Biochemist: The target is an archaeal peptidyl-tRNA hydrolase: MQQETEKSYKQCIVIRADLKLTKGKAAVQAAHASILSYELAPIEDRERWKQQGQKKVVLKVYSLEELKKLRDAAEKLGLPCAIVEDAGLTEVPPGTVTALGIGPASAEEIDKVTGHLKLL

The starting minibinder is: MRVTLFVPARNRDRLVALLREHVDRFGAESVERALRQIAEPRIGPPDAPLEPGEAVLTPDGYFVVSLEVR

Predicted starting complex, target first:
């Protein structure tokens, strides 16, 4: 009963804006990150997120170092996450980190990691 | 495409299930390697250089797994 009013759930996807990927390629990287991050989330979090409409936000950072800081923050909070690397896009070198997926998890926990970032 | 998964060790069973559900996407040899390394993990940093199918356990209790997706 109280669970229906306690928490909202969301998933955050973080894109490397400094790479200047085309809109279509950035969307594909976000999709990869979203599916992988979802698969890693605990079942309870995934089911609540789905019940609530699967809210996703796509955010940006401007360096690998910023992305790694977000990864480390998620790790400290016990949130599983997935990093996507490019394997052969001609725009960037092979092995380039392009995206980070975090959650689904409660919006409160997610905001501790990404609440300061701007939307892509 | 290469991906790196960061999974708390307490969620090991979720990681194992994900690997087994996606053998055709990750490749049987890589999945077998990853499963073996998760079962008997070596300790390494979160930035360890990993080839597809390799895994480490961080000192803070996370599995880090590298995989390639076709």
């Amino acid at each position: 009963m109280q669970q229906e009013t306690e928490k909202s759930y969301k998933q955050c996807i973080v894109i490397r804006a400094d790479l200047k990927l085309t809109k279509g390629k950035a969307a594909v990287q976000a999709a990869h990150a979203s599916i992988l991050s979802y698969e890693l989330a605990p079942i309870e979090d995934r089911e609540r997120w789905k019940q609530q409409g699967q809210k996703k936000v796509v955010l940006k950072v401007y360096s690998l170092e910023e992305l790694k800081k977000l990864r480390d923050a998620a790790e400290k909070l016990g949130l599983p996450c997935a990093i996507v690397e490019d394997a052969g896009l001609t725009e960037v070198p092979p092995g380039t980190v392009t995206a980070l997926g975090i959650g689904p998890a409660s919006a409160e926990e997610i905001d501790k990691v990404t609440g300061h970032l701007k939307l892509l | 495409m290469r991906v790196t998964l960061f999974v708390p060790a307490r969620n090991r069973d979720r990681l194992v299930a994900l690997l087994r559900e996606h053998v055709d996407r990750f490749g049987a040899e890589s999945v077998e390697r990853a499963l073996r390394q998760i079962a008997e993990p070596r300790i390494g940093p979160p930035d360890a250089p990993l080839e597809p199918g390799e895994a480490v356990l961080t000192p803070d209790g996370y599995f880090v797994v590298s995989l390639e997706v076709r």

Structural biologist: All structures here are predicted, and the binding outcomes are computed from them rather than measured.

Biochemist: Binder E32, in the second helix, has no stable target contact. Could E32→A cost some predicted grip?

Structural biologist: No, the predicted grip stays about the same, so the parent stands. Alanine makes no lasting contact either.

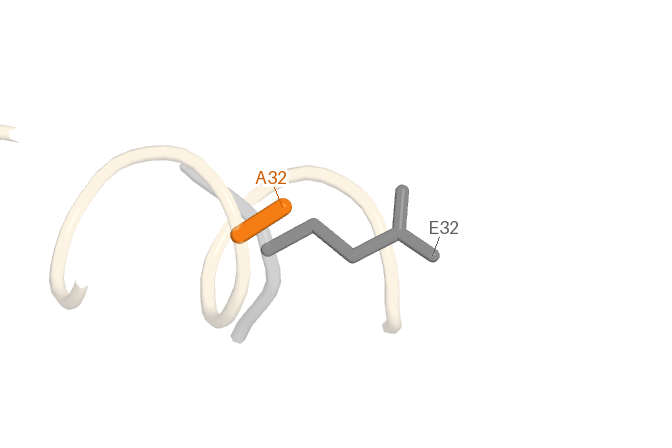
Binder swap E32→A, old side chain gray and new orange, with no target residue (blue in other close-ups) near enough to draw. In every panel, a dashed line is a polar contact in that particular model; some don't hold up in repeat predictions, and the text doesn't count them.

Biochemist: Binder loop residue D47 forms salt bridges with target K68 and R71. Your call on D47→L: keep, cut, or indifferent?

Structural biologist: Cut; predicted binding worsens. The design can't be placed reliably, probably because leucine cannot pair with those positive charges.

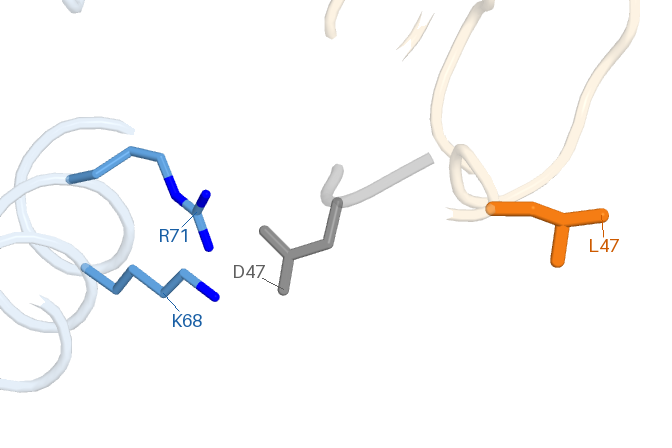
D47→L, overlaid on the parent's pose, beside target K68 and R71.

Biochemist: Binder Y62, in the third strand, rests against target E75 and hydrogen-bonds to the backbone of E75 and G78. Does Y62→P gain or lose predicted affinity?

Structural biologist: It loses a great deal in the prediction, and its pose is uncertain. Proline cannot make those bonds and may distort the strand.

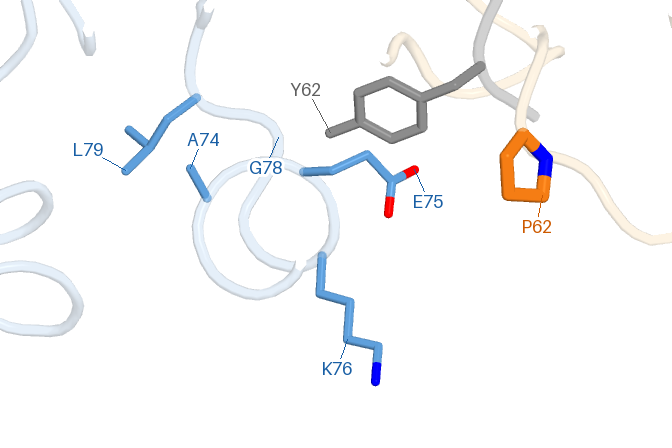
Y62→P near target E75 and G78.

Biochemist: Binder loop residue N11 only grazes target P42. Is N11→L predicted to bind more strongly than the parent?

Structural biologist: Yes, it is modelled as far stronger and becomes the parent. Leucine nestles against target P42 and P80, whose nonpolar rings likely suit it better than a polar amide.

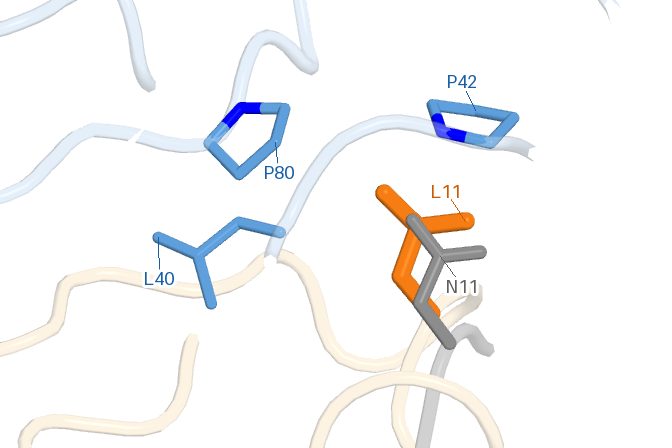
N11→L among target L40, P42 and P80.

Biochemist: In this parent, binder Y62 still leans on target E75. Is Y62→T expected to bind worse?

Structural biologist: No, it is predicted to be far better, and it carries forward. Threonine keeps the contact and hydrogen-bonds to E75, suggesting that its short, hydroxyl-bearing side chain fits well. Elsewhere, binder R25 gains a salt bridge with target E39, and binder E21 no longer sits near that like charge.

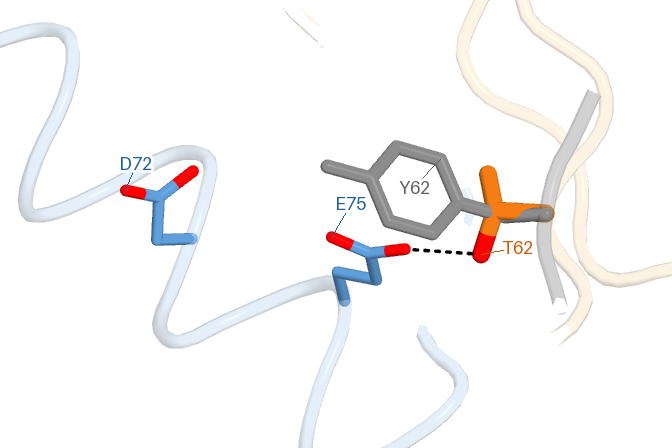
Y62→T beside target D72 and E75.

Biochemist: Binder L11 lies against target P42 and P80. Evaluate L11→H: better, worse, or equivalent?

Structural biologist: A far worse binder, as modelled. Histidine only brushes the prolines, and is probably too polar and rigid to replace leucine. Binder R25 also loses its bridge.

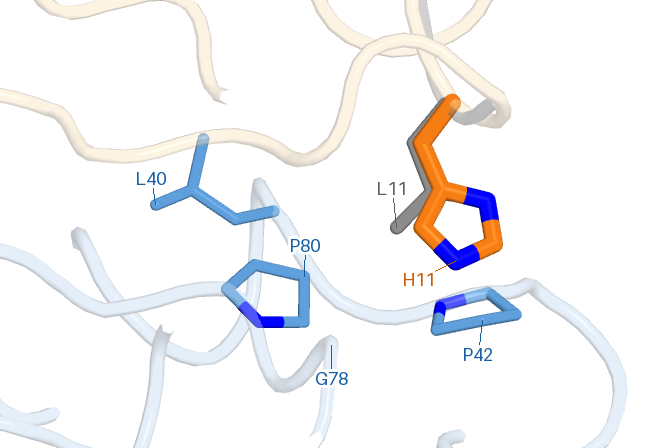
L11→H near target P42 and P80.

Biochemist: Binder P8, in the first strand, fits against target G78, L79 and P80. Could P8→S loosen the predicted grip?

Structural biologist: Yes, the modelled grip loosens sharply, leaving no dependable pose. Serine may lack the nonpolar surface and stiffness needed against this target loop.

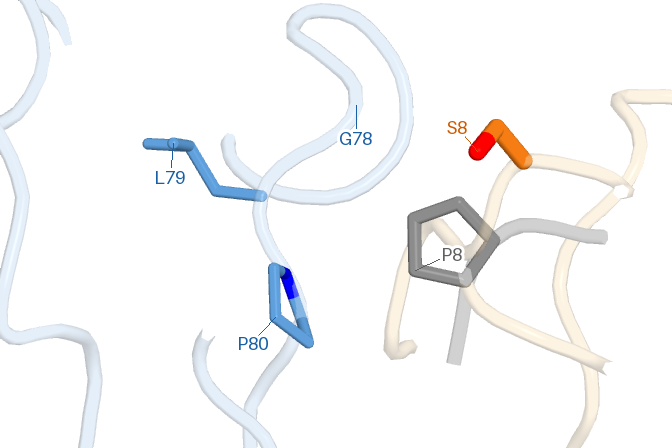
P8→S, overlaid on the parent's pose, beside target G78, L79 and P80.

Biochemist: Binder loop residue P46 skims target R71, D72 and E75. Keep or cut P46→E?

Structural biologist: Cut; predicted binding falls steeply. Glutamate bridges to target R71 but sits near the acidic D72 and E75, while binder D47 and R25 each lose a bridge. Those costs plausibly outweigh the new pairing.

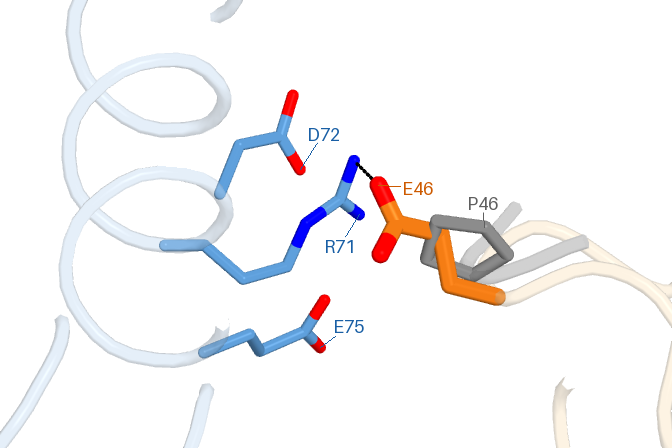
P46→E facing target R71, D72 and E75.

Biochemist: Back to binder L11, on target P42 and P80. Which way does L11→P move the expected affinity?

Structural biologist: Computed affinity drops a long way. Proline holds no steady contact, and neighboring binder R10 loses its hydrogen bond to the target's G78 backbone, perhaps because the loop is reshaped.

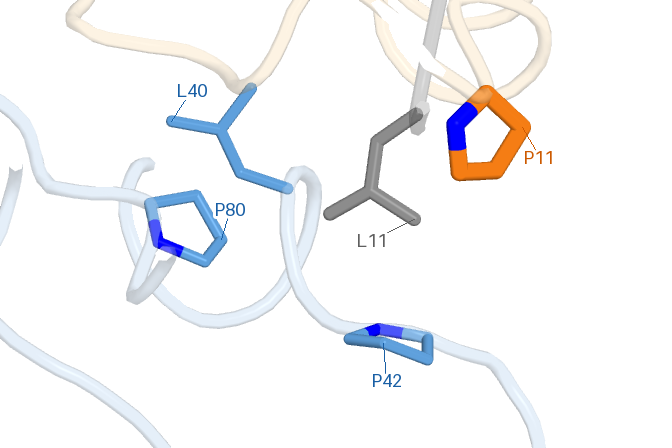
L11→P with target L40, P42 and P80.

Biochemist: Binder R2, in the first strand, lies against target E85, their backbones hydrogen-bonded. Is R2→E a stronger binder in the prediction?

Structural biologist: No, it is predicted to be far weaker, with no trustworthy placement. Glutamate could still make the backbone bond, so repulsion from E85 is the likelier cause.

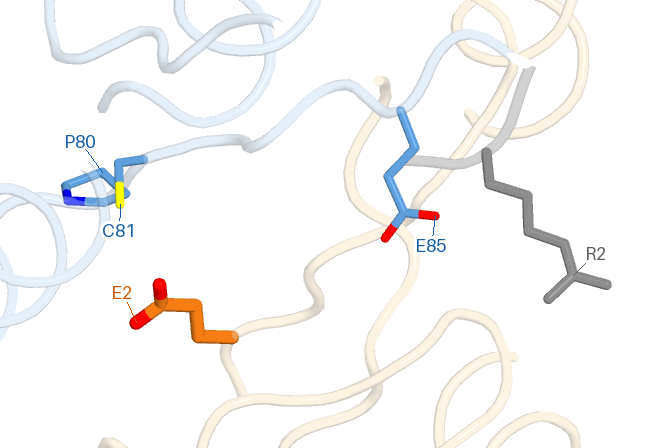
R2→E, overlaid on the parent's pose, with target P80, C81 and E85.

Biochemist: Binder T62 touches and hydrogen-bonds to target E75. Is T62→V worse than the parent?

Structural biologist: Yes, predicted binding is much worse, and the pose is unresolved. Valine has nearly threonine's shape but no hydroxyl, which points to the hydrogen bond as important.

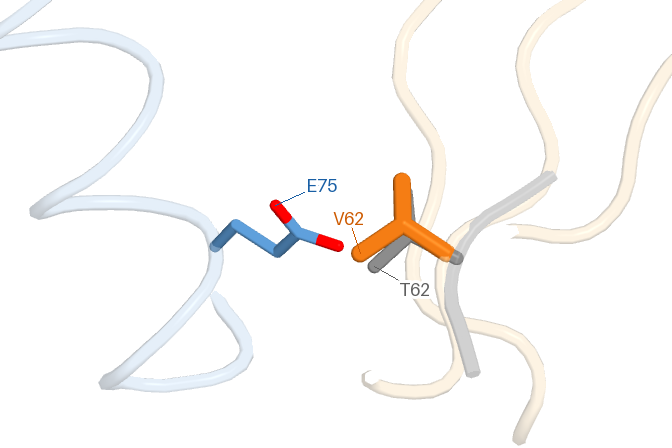
T62→V, overlaid on the parent's pose, beside target E75.

Biochemist: Binder loop residue R25 forms a salt bridge with target E39. How does R25→K rate?

Structural biologist: A worse binder, by prediction. Lysine keeps the charge but finds no stable contact, and binder R14 pairs with E39 instead. Arginine's longer reach and broader tip may be needed.

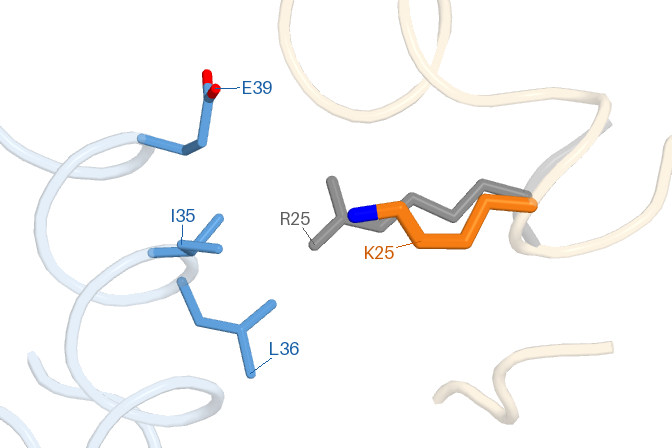
R25→K near target I35, L36 and E39.

Biochemist: Binder M1 starts the first strand, resting on target H32 and V84. Could M1→N cost some modelled grip?

Structural biologist: Yes, the predicted grip loosens. Asparagine hydrogen-bonds to target H32 and the E85 backbone but leaves V84, and binder R25 loses its bridge. The polar bonds apparently don't repay the lost nonpolar contact.

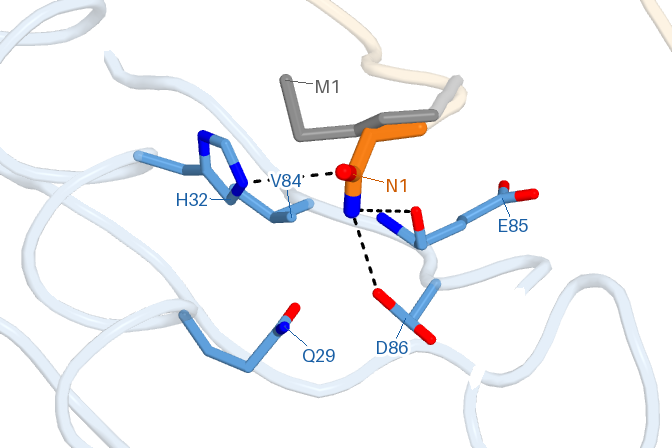
M1→N among target H32, V84 and E85.

Biochemist: Binder D47 lies against target K68 and still bridges to it and R71. What is your call on D47→S?

Structural biologist: Cut; computed binding is far worse. Serine just grazes R71, and both bridges vanish, as does binder R25's. Together with the leucine design, this suggests the position needs its negative charge.

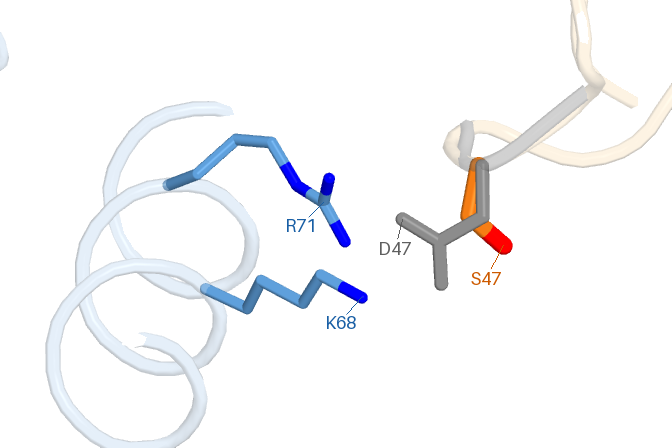
D47→S beside target K68 and R71.

Biochemist: Binder loop residue D60 sits near target E75, another negative charge. Does D60→R gain or lose expected affinity?

Structural biologist: It gains predicted affinity and becomes the parent. Arginine lies along target E75 and K76. The added contact and relief of acid-to-acid repulsion probably outweigh having positive K76 nearby.

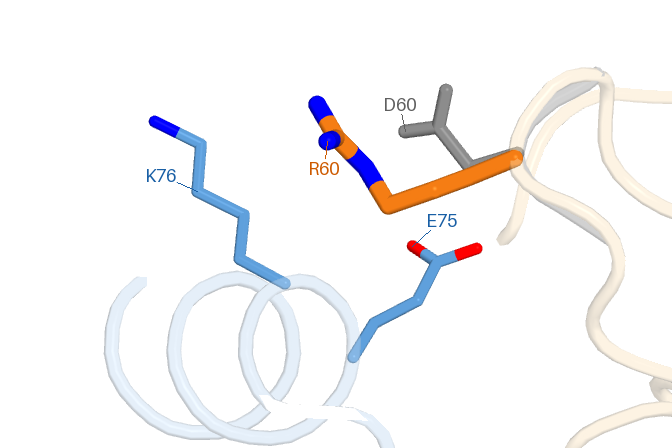
D60→R beside target E75 and K76.

Biochemist: With binder R60 now against target E75 and K76, is R60→Y predicted to be stronger?

Structural biologist: No, it is modelled as far weaker and doesn't settle into a clear pose. A stiff, neutral ring may fit poorly where a flexible, charged chain lay.

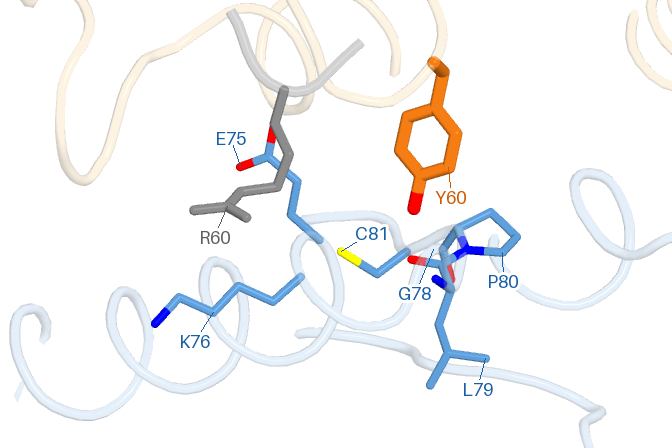
R60→Y, overlaid on the parent's pose, near target E75, K76 and G78.

Biochemist: Binder P46 still only brushes target R71, D72 and E75. Is P46→A worse?

Structural biologist: No, predicted binding is about equivalent, and the parent stays. Alanine rests against R71. The ring seems dispensable, so glutamate's trouble here was more likely its charge or size.

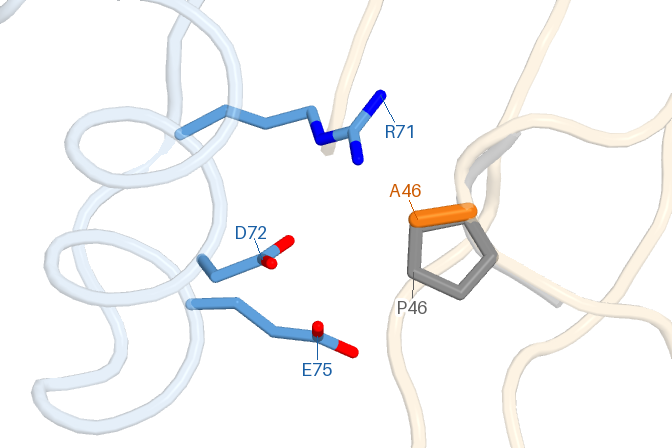
P46→A facing target R71, D72 and E75.

Biochemist: Binder P8 sits against target G78, L79 and P80. Is P8→R better, worse, or equivalent?

Structural biologist: Far worse in predicted binding. Arginine hydrogen-bonds to the target's E75 backbone, and binder R60 gains a bridge to E75. But proline's contacts go, binder R10 releases target G78, and binder L11 leaves target P80. As with serine, the snug fit seems hard to replace.

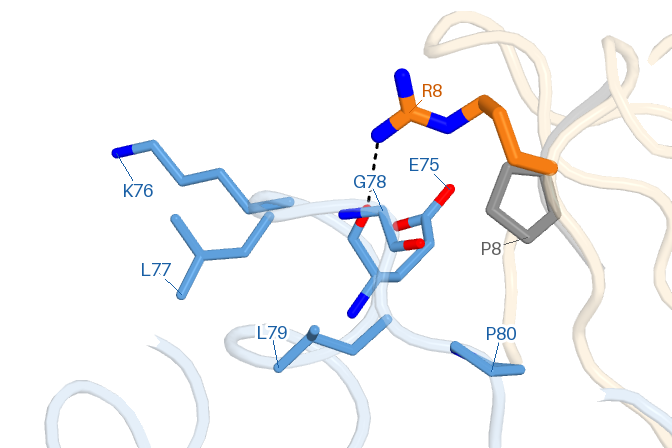
P8→R near target E75, G78, L79 and P80.

Biochemist: Which design is best overall?

Structural biologist: The one carrying N11→L, Y62→T and D60→R, predicted to bind far better than the start: MRVTLFVPARLRDRLVALLREHVDRFGAESVERALRQIAEPRIGPPDAPLEPGEAVLTPRGTFVVSLEVR

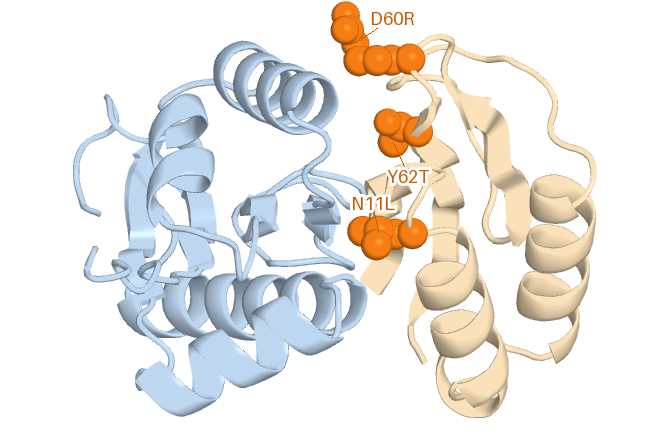
The final complex, target pale blue and binder pale orange, with side chains that differ from the start as orange spheres.

Biochemist: What does this target want from a binder?

Structural biologist: The predictions favor a first strand whose R2, T4 and F6 pair backbone to backbone with target E85, I83 and C81. Around it they favor nonpolar contacts: binder M1 on target H32 and V84, binder P8 on the target's G78 to P80 loop, and leucine at binder position 11 on target P42 and P80.

The charged patches appear to need matched partners: aspartate at binder 47 for target K68 and R71, arginine at binder 25 for target E39, and threonine at binder 62 with arginine at 60 for target E75.

The predictions disfavor acids at binder 2, 46 and 60, all near target acids, as well as proline at 11 or 62, tyrosine at 60, and polar replacements at 1, 8 or 11. Even close substitutes, lysine at 25 or valine at 62, are expected to weaken binding.